The surface that this minibinder covers on the SpoOB alpha-helical domain-containing protein from Desulfallaceae has three parts: an exposed strand at the C-terminus, one face of a neighboring helix, and a loop rich in aromatic residues.

Target sequence: MLELLSVQRHDFLNHLQIISGLLQLNRETEAREYIRTVSRDIVSLSKVVHLQVPEVAAVLLMAYNRAVSYQIEMAFDVQANLKDCTVPGEELASLLEELLNNIIDYLAPPEVAARKISIGIMGTEVSYSWQISFSAAPYAYPTRVEESAQRAVDNGVRLKLYITN

Starting binder: VKATVDDDANLDLEFEEGSSEVEDLEELISALTELVSKLRAKGQFSKARNWARARQFYQTKLKAAQ

This is the structural model for those sequences.
Amino acid sequence: MLELLSVQRHDFLNHLQIISGLLQLNRETEAREYIRTVSRDIVSLSKVVHLQVPEVAAVLLMAYNRAVSYQIEMAFDVQANLKDCTVPGEELASLLEELLNNIIDYLAPPEVAARKISIGIMGTEVSYSWQISFSAAPYAYPTRVEESAQRAVDNGVRLKLYITN
Amino acid sequence: VKATVDDDANLDLEFEEGSSEVEDLEELISALTELVSKLRAKGQFSKARNWARARQFYQTKLKAAQ
């Protein structure tokens, strides 16, 4: 947890340096759009930090940092907090970690042009569902992603995948 | 697995507990066939070729499961 917070602070300083550079180059429109994007990402990450299953929050934040290192856009749509989730928290975190790492590995090669992942958490009470969308890579069907998704569902995770072309 | 293809040639995968491997492979192969057809109709031949290779992989896997 503290290590993840330190990495996020370092990224914040990098964001400020980029904004400053764009403004120094008189690229105000690009600076405004960058600020808007960063602000949206911070709000989404705040909702991830407040999930009631800290093991899952940690997995999502680590996946986000890993996606950034591969220049993969990762967005969150958190509409639930996972309170009273019937899947044990450590098991849910392990299944999601496997799935998200496989999606990141699928998109990581440099020849992949569309590098986007979207993670939605929906539902109420104890009936939560995960909706994960990611861009299609030009070279292979994501077999490992499918296998880890099936494994998650076999262990009680409600999950839907979308592969965008 | 329930596999469907939308008008924009995106693949929608919905997973179910305890599904039959053979039925899942048949469903996926059917969806990939439609996906390849839609991608070709849109002129996206490189993407269609990649998905056709994926379909061939699953056709082989289905044959082994029977």

The binder's second strand pairs with the target strand, which runs from Lys160 toward the terminal Asn165. Binder Phe15 lies against the target helix around Ala149, and the binder's second helix covers the target loop around Tyr141. Every structure and every effect on binding described here comes from computation rather than experiment. Each variant is built on, and compared with, the best design so far, called the working design.

## Variant 1: D12S/L35I/W51F

D12S/L35I/W51F seems, in the prediction, to hurt binding. Binder Ser12 still touches target Tyr162 but cannot keep aspartate's salt bridge to Lys160. Phe51 retains target Tyr141, while losing tryptophan's contacts with Ala136 and Ile163 and its hydrogen bond to Asn165. Binder position 35 is marginal to the interface. Either the lost charge or the smaller ring could be responsible.

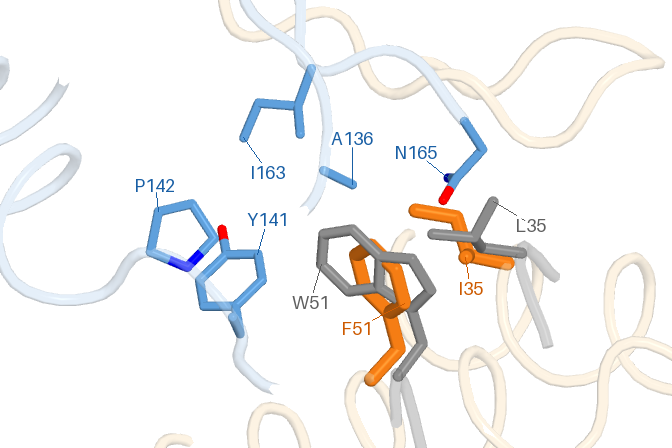
W51F and L35I near target Tyr141, Ile163 and Asn165, with old side chains gray, new ones orange and target residues blue. Here and below, any dashes link polar atoms that lie close in one sampled model; the text counts only contacts that most of the models share.

## Variant 2: E16N/W51M

E16N/W51M makes predicted binding far weaker, and the binder can no longer be placed reliably. Binder Glu16 bonds to target Gln150 through its backbone, which asparagine could also do. Suspicion therefore falls on Met51, which lacks tryptophan's broad ring and hydrogen-bond donor, though neither substitution is tested alone.

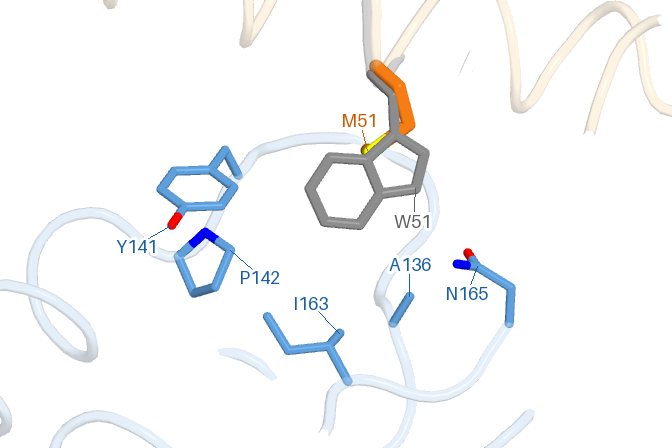
W51M, laid onto the earlier pose, near target Ala136, Tyr141, Ile163 and Asn165.

## Variant 3: L11F

After L11F, the binder is expected to show a large loss in affinity, and its position becomes uncertain. Binder Leu11 pairs backbone to backbone with target Ile163 and rests its side chain against that residue. A rigid aromatic ring may fit this spot less well than a branched aliphatic group.

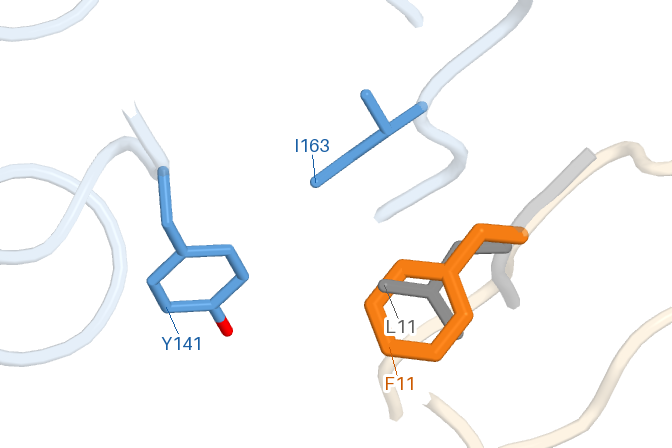
L11F, laid onto the earlier pose, beside target Tyr141 and Ile163.

## Variant 4: R53Q

R53Q seems to help modelled binding. Arg53, on the binder's second helix, only grazes target Tyr139, and the shorter, neutral glutamine makes no lasting contact in this model. The contacts do not explain the gain. R53Q enters the working design.

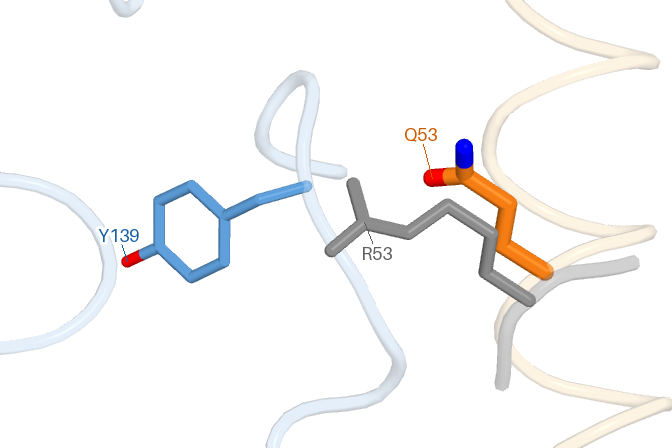
R53Q beside target Tyr139.

## Variant 5: A9G/F15Y/E16D

A9G/F15Y/E16D makes computed binding much weaker. The binder shifts: its Tyr15 meets the target's Leu13 and Gln17, far along the sequence from the original site, and its Asp16 brushes the target's Arg9. Binder Gly9 lacks the backbone bond to Asn165, and the second helix loses contacts with target Pro138 and Tyr141. The added hydroxyl may suit Phe15's largely nonpolar site poorly, but glycine could also loosen the strand.

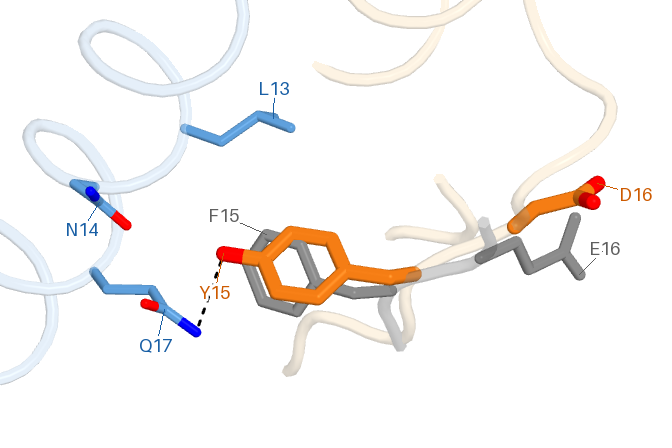
F15Y and E16D near target Leu13, Asn14 and Gln17, with the old binder laid onto the new pose.

## Variant 6: F15Q/S19H/L39S

After F15Q/S19H/L39S, the binder is predicted to lose much of its affinity, and no dependable arrangement emerges. Binder Phe15 lies among target Glu146, Ala149, Gln150, Val153 and Leu161, where polar glutamine is a poor stand-in for a hydrophobic ring. That is a plausible cause, although Ser39 also removes a leucine that touches target Asn165. Binder Ser19 only skims Gln150.

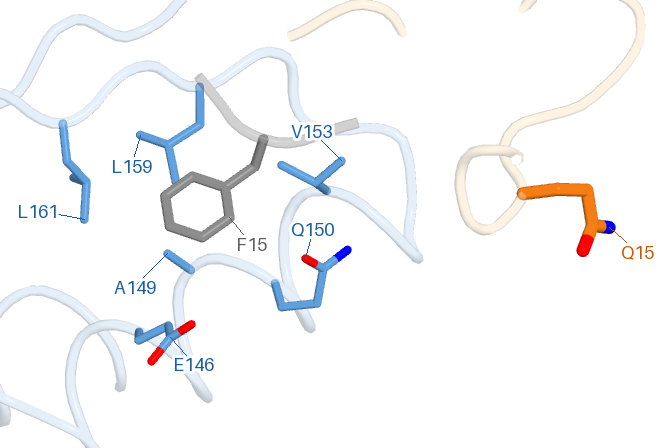
F15Q, laid onto the earlier pose, among target Glu146, Ala149, Gln150, Val153 and Leu161.

## Variant 7: E17P/A54L

E17P/A54L appears to help predicted binding. Binder Glu17 hovers near target Val153 and Asp154; proline removes a negative charge near that aspartate and settles against the valine. Leu54 reaches target Tyr141 and Pro142, where alanine met Ala140 and Tyr141. Binder Phe57 gains target Thr143, while Trp51 and Tyr58 lose touch with Tyr141. Added nonpolar contact at either site may account for the gain, and both substitutions are kept.

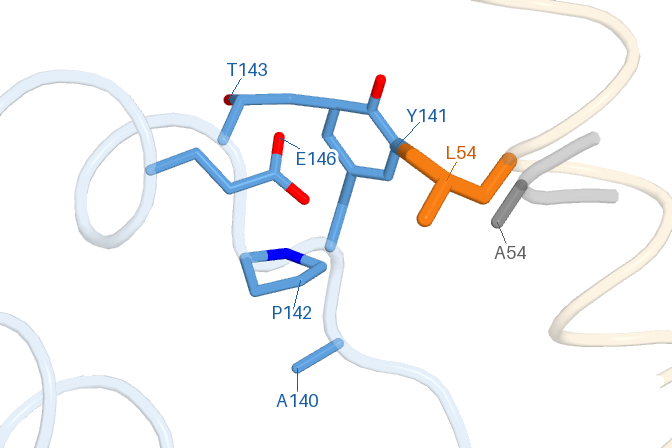
A54L beside target Ala140, Tyr141 and Pro142.

## Variant 8: D12E/F57E/Y58F

D12E/F57E/Y58F makes modelled binding stronger. In the working design's model, binder Asp12 touches only target Tyr162; the longer glutamate also forms a salt bridge with Lys160, as does binder Glu14. Phe58 trades tyrosine's hydrogen bond to target Glu146 for contact with Tyr141, which binder Leu28 now meets too. These gains seem to outweigh Phe57's lost contacts, fewer contacts with Tyr162, and the approach of binder Asp24 to the like-charged Glu146. All three substitutions are carried forward, their separate contributions unknown.

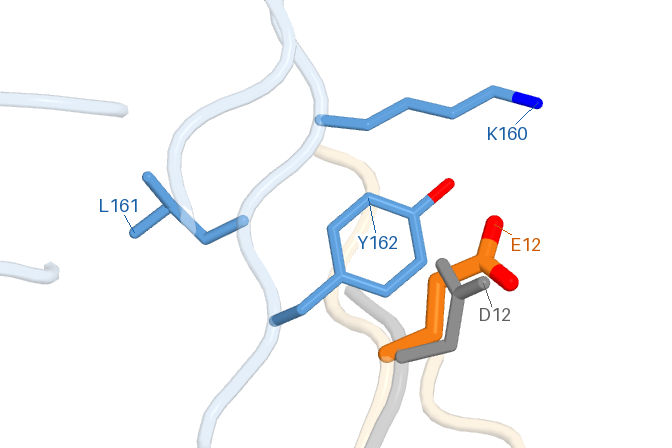
D12E beside target Lys160, Leu161 and Tyr162.

## Variant 9: L11N

After L11N, expected affinity falls far below that of the working design, and the model fails to settle on a complex. Asparagine is close to leucine in size, but puts a polar amide against target Ile163. The site apparently needs nonpolar character as well as a suitable shape.

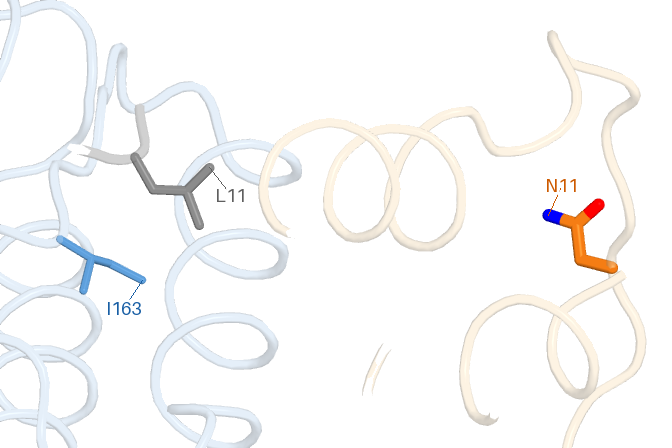
L11N, laid onto the earlier pose, beside target Ile163.

## Variant 10: K47E/R49V/F58D

K47E/R49V/F58D seems to hurt computed binding badly, and the binder moves. Binder Glu47 loses lysine's hydrogen bond to the backbone of target Asn165, and Val49 gives up a slight touch on Tyr139. Asp58 abandons target Tyr141, as does binder Leu28, and the salt bridge from binder Glu14 breaks. Both new acids look ill suited, one near the target's terminal carboxylate and the other replacing an aromatic contact.

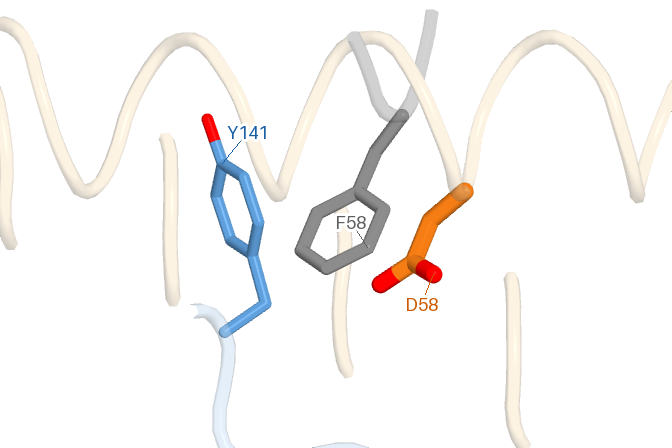
F58D near target Tyr141.

## Variant 11: K47Q

K47Q makes predicted binding essentially no different. Glutamine loses the hydrogen bond to target Asn165, but binder Gln44 forms one instead, perhaps compensating. A positive charge here appears dispensable. The working design retains Lys47.

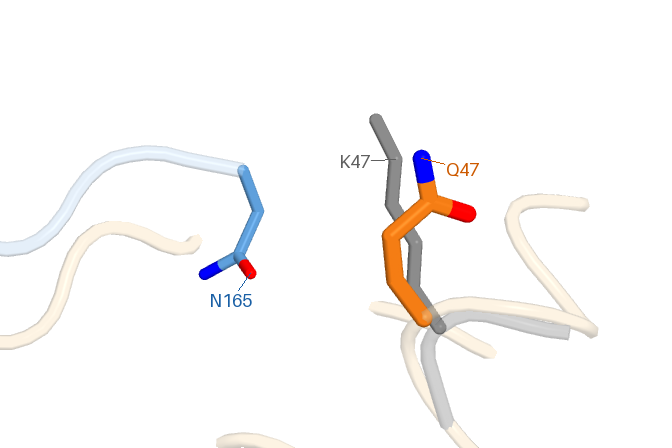
K47Q beside target Asn165.

## Variant 12: L11A

After L11A, the binder shows a large computed loss in affinity and has no well-defined position. Alanine can make the same backbone bonds, but its methyl group covers little of target Ile163. Strand pairing here seems to depend on side-chain support.

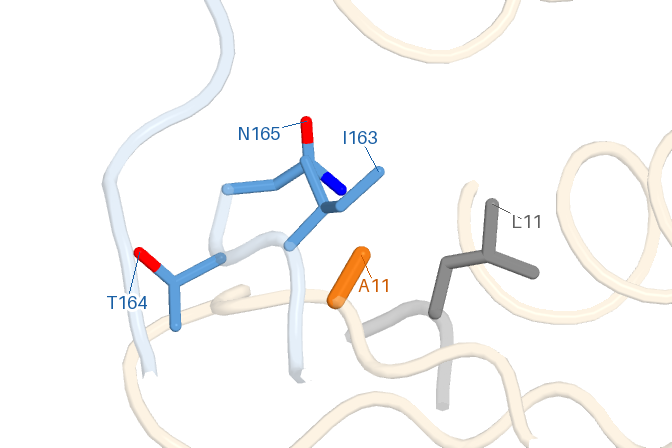
L11A, laid onto the earlier pose, beside target Ile163, Thr164 and Asn165.

## Variant 13: L13A

L13A seems to hurt predicted binding severely, leaving the complex unresolved. Binder Leu13's only steady contact is backbone pairing with target Leu161, so direct contacts do not explain the loss. Its side chain may support the binder's own core and hold the strand in place.

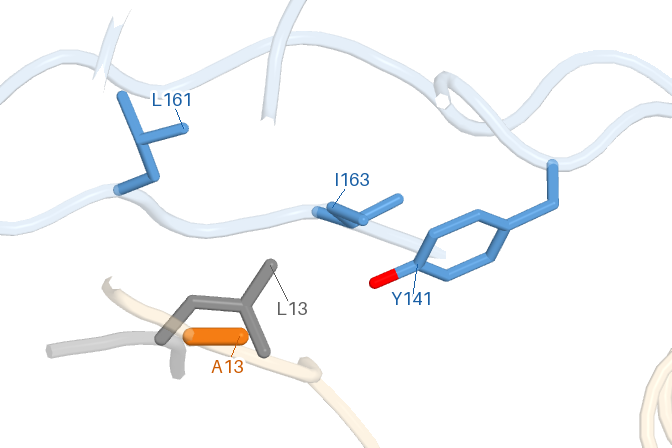
L13A, laid onto the earlier pose, near target Tyr141, Leu161 and Ile163.

## Variant 14: L28K/K47H

L28K/K47H leaves modelled binding about the same. Binder Lys28 keeps contact with target Tyr141 and adds a salt bridge to Glu146, which binder Asp24 no longer approaches. His47 touches target Asn165 without lysine's hydrogen bond, and binder Trp51 loses its packing there. Gains and losses may cancel, or all may be small. Neither substitution is kept.

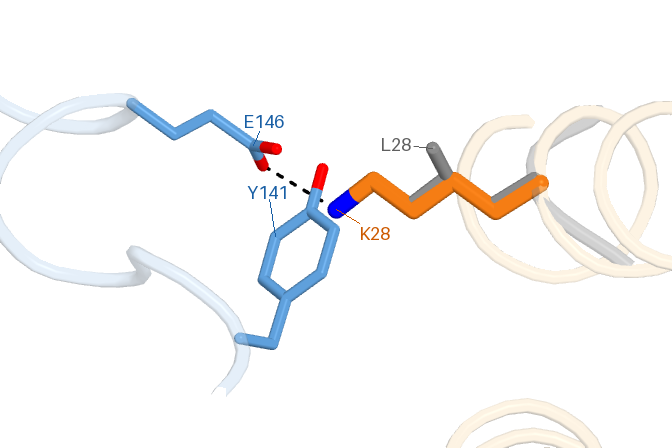
L28K beside target Tyr141 and Glu146.

## Variant 15: L13F/F58Y

After L13F/F58Y, predicted affinity drops far below that of the working design. Binder Phe13 preserves the backbone pairing and adds contacts with target Leu161 and Ile163, and Tyr58 still meets Tyr141. Yet binder Glu12 loses its salt bridge to Lys160, and Leu28 leaves Tyr141. The larger ring may disturb neighboring packing, though the restored hydroxyl could share the blame.

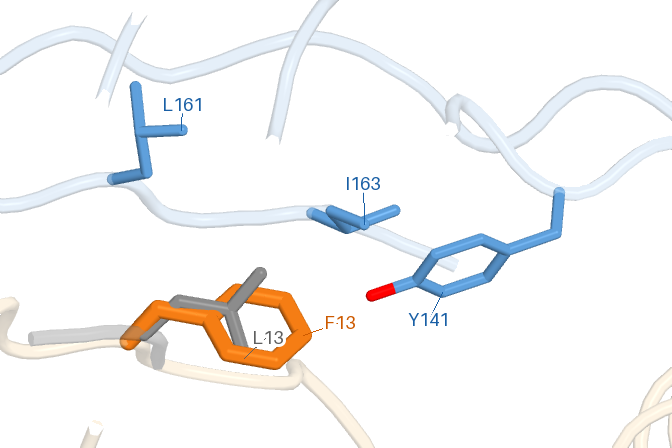
L13F near target Tyr141, Leu161 and Ile163.

## Variant 16: N10D/E12D

N10D/E12D appears to hurt computed binding greatly, and the binder's placement becomes unreliable. Binder Asn10 lies against target Thr164 and bonds to the backbone of Asn165; aspartate removes the amide donor and brings negative charge near the target's C-terminus. Asp12 has less reach toward target Lys160, but earlier designs dock with it, making N10D the likelier cause.

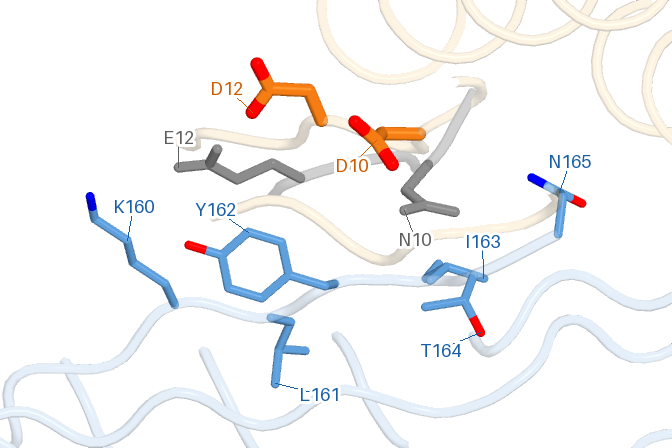
N10D and E12D, laid onto the earlier pose, along the target strand from Lys160 to Asn165.

## Variant 17: L11F/F58Y

L11F/F58Y makes predicted binding far weaker. Binder Phe11 keeps both backbone and side-chain contact with target Ile163, and Tyr58 stays on Tyr141. Binder Asp6 and Asn10 gain contacts with target Tyr162, while Glu14 loses its salt bridge to Lys160. These changes hardly explain so large a loss, but the result agrees with that of L11F alone.

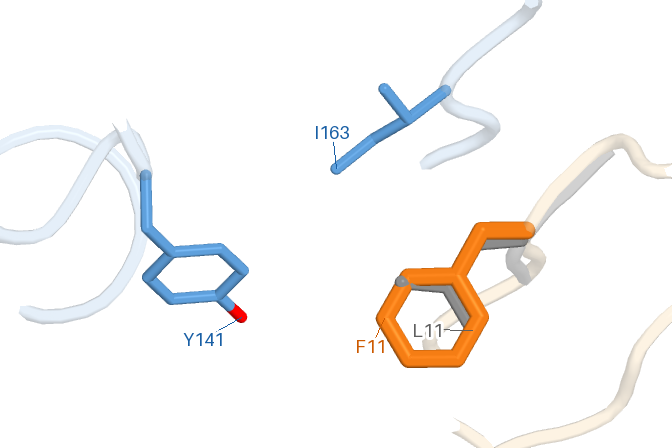
L11F beside target Tyr141 and Ile163.

## The resulting design

The best design is variant 8, which carries D12E/E17P/R53Q/A54L/F57E/Y58F. Its interface is modelled with confidence, and its predicted binding is far stronger than that of the starting binder.

Final binder: VKATVDDDANLELEFEPGSSEVEDLEELISALTELVSKLRAKGQFSKARNWAQLRQEFQTKLKAAQ

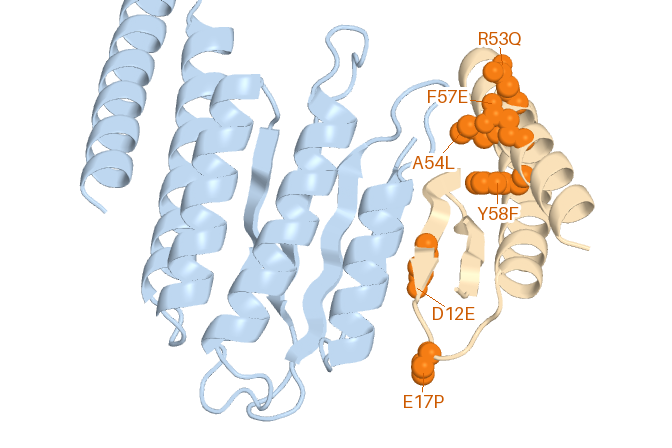
The final complex, with the target pale blue, the binder pale orange and side chains that differ from the start as orange spheres.

The predictions favor a binder strand paired with target Leu161 and Ile163, with leucines at binder positions 11 and 13. Smaller, polar and aromatic replacements all fare poorly at 11. At 13, alanine fares poorly, as does phenylalanine in its one combination. On the strand's other face, the favored arrangement has Glu12 and Glu14 reaching target Lys160 and a neutral Asn10 near the terminus.

Around the strand, the models favor hydrophobic cover: binder Phe15 against the target helix, Trp51 between Ile163 and the loop, and Leu54 and Phe58 around Tyr141. Pro17 arrives with a gain too, though all this evidence comes from combined substitutions. Gln53 is the only gain isolated, and it lies against target Tyr139 in the final model. Binder position 47 tolerates glutamine and, alongside Lys28, histidine.

The predictions argue against shrinking Trp51, making position 15 more polar, and placing acids at binder positions 10, 47 or 58, although each is tried only with other changes. An added contact or salt bridge does not by itself ensure stronger predicted binding.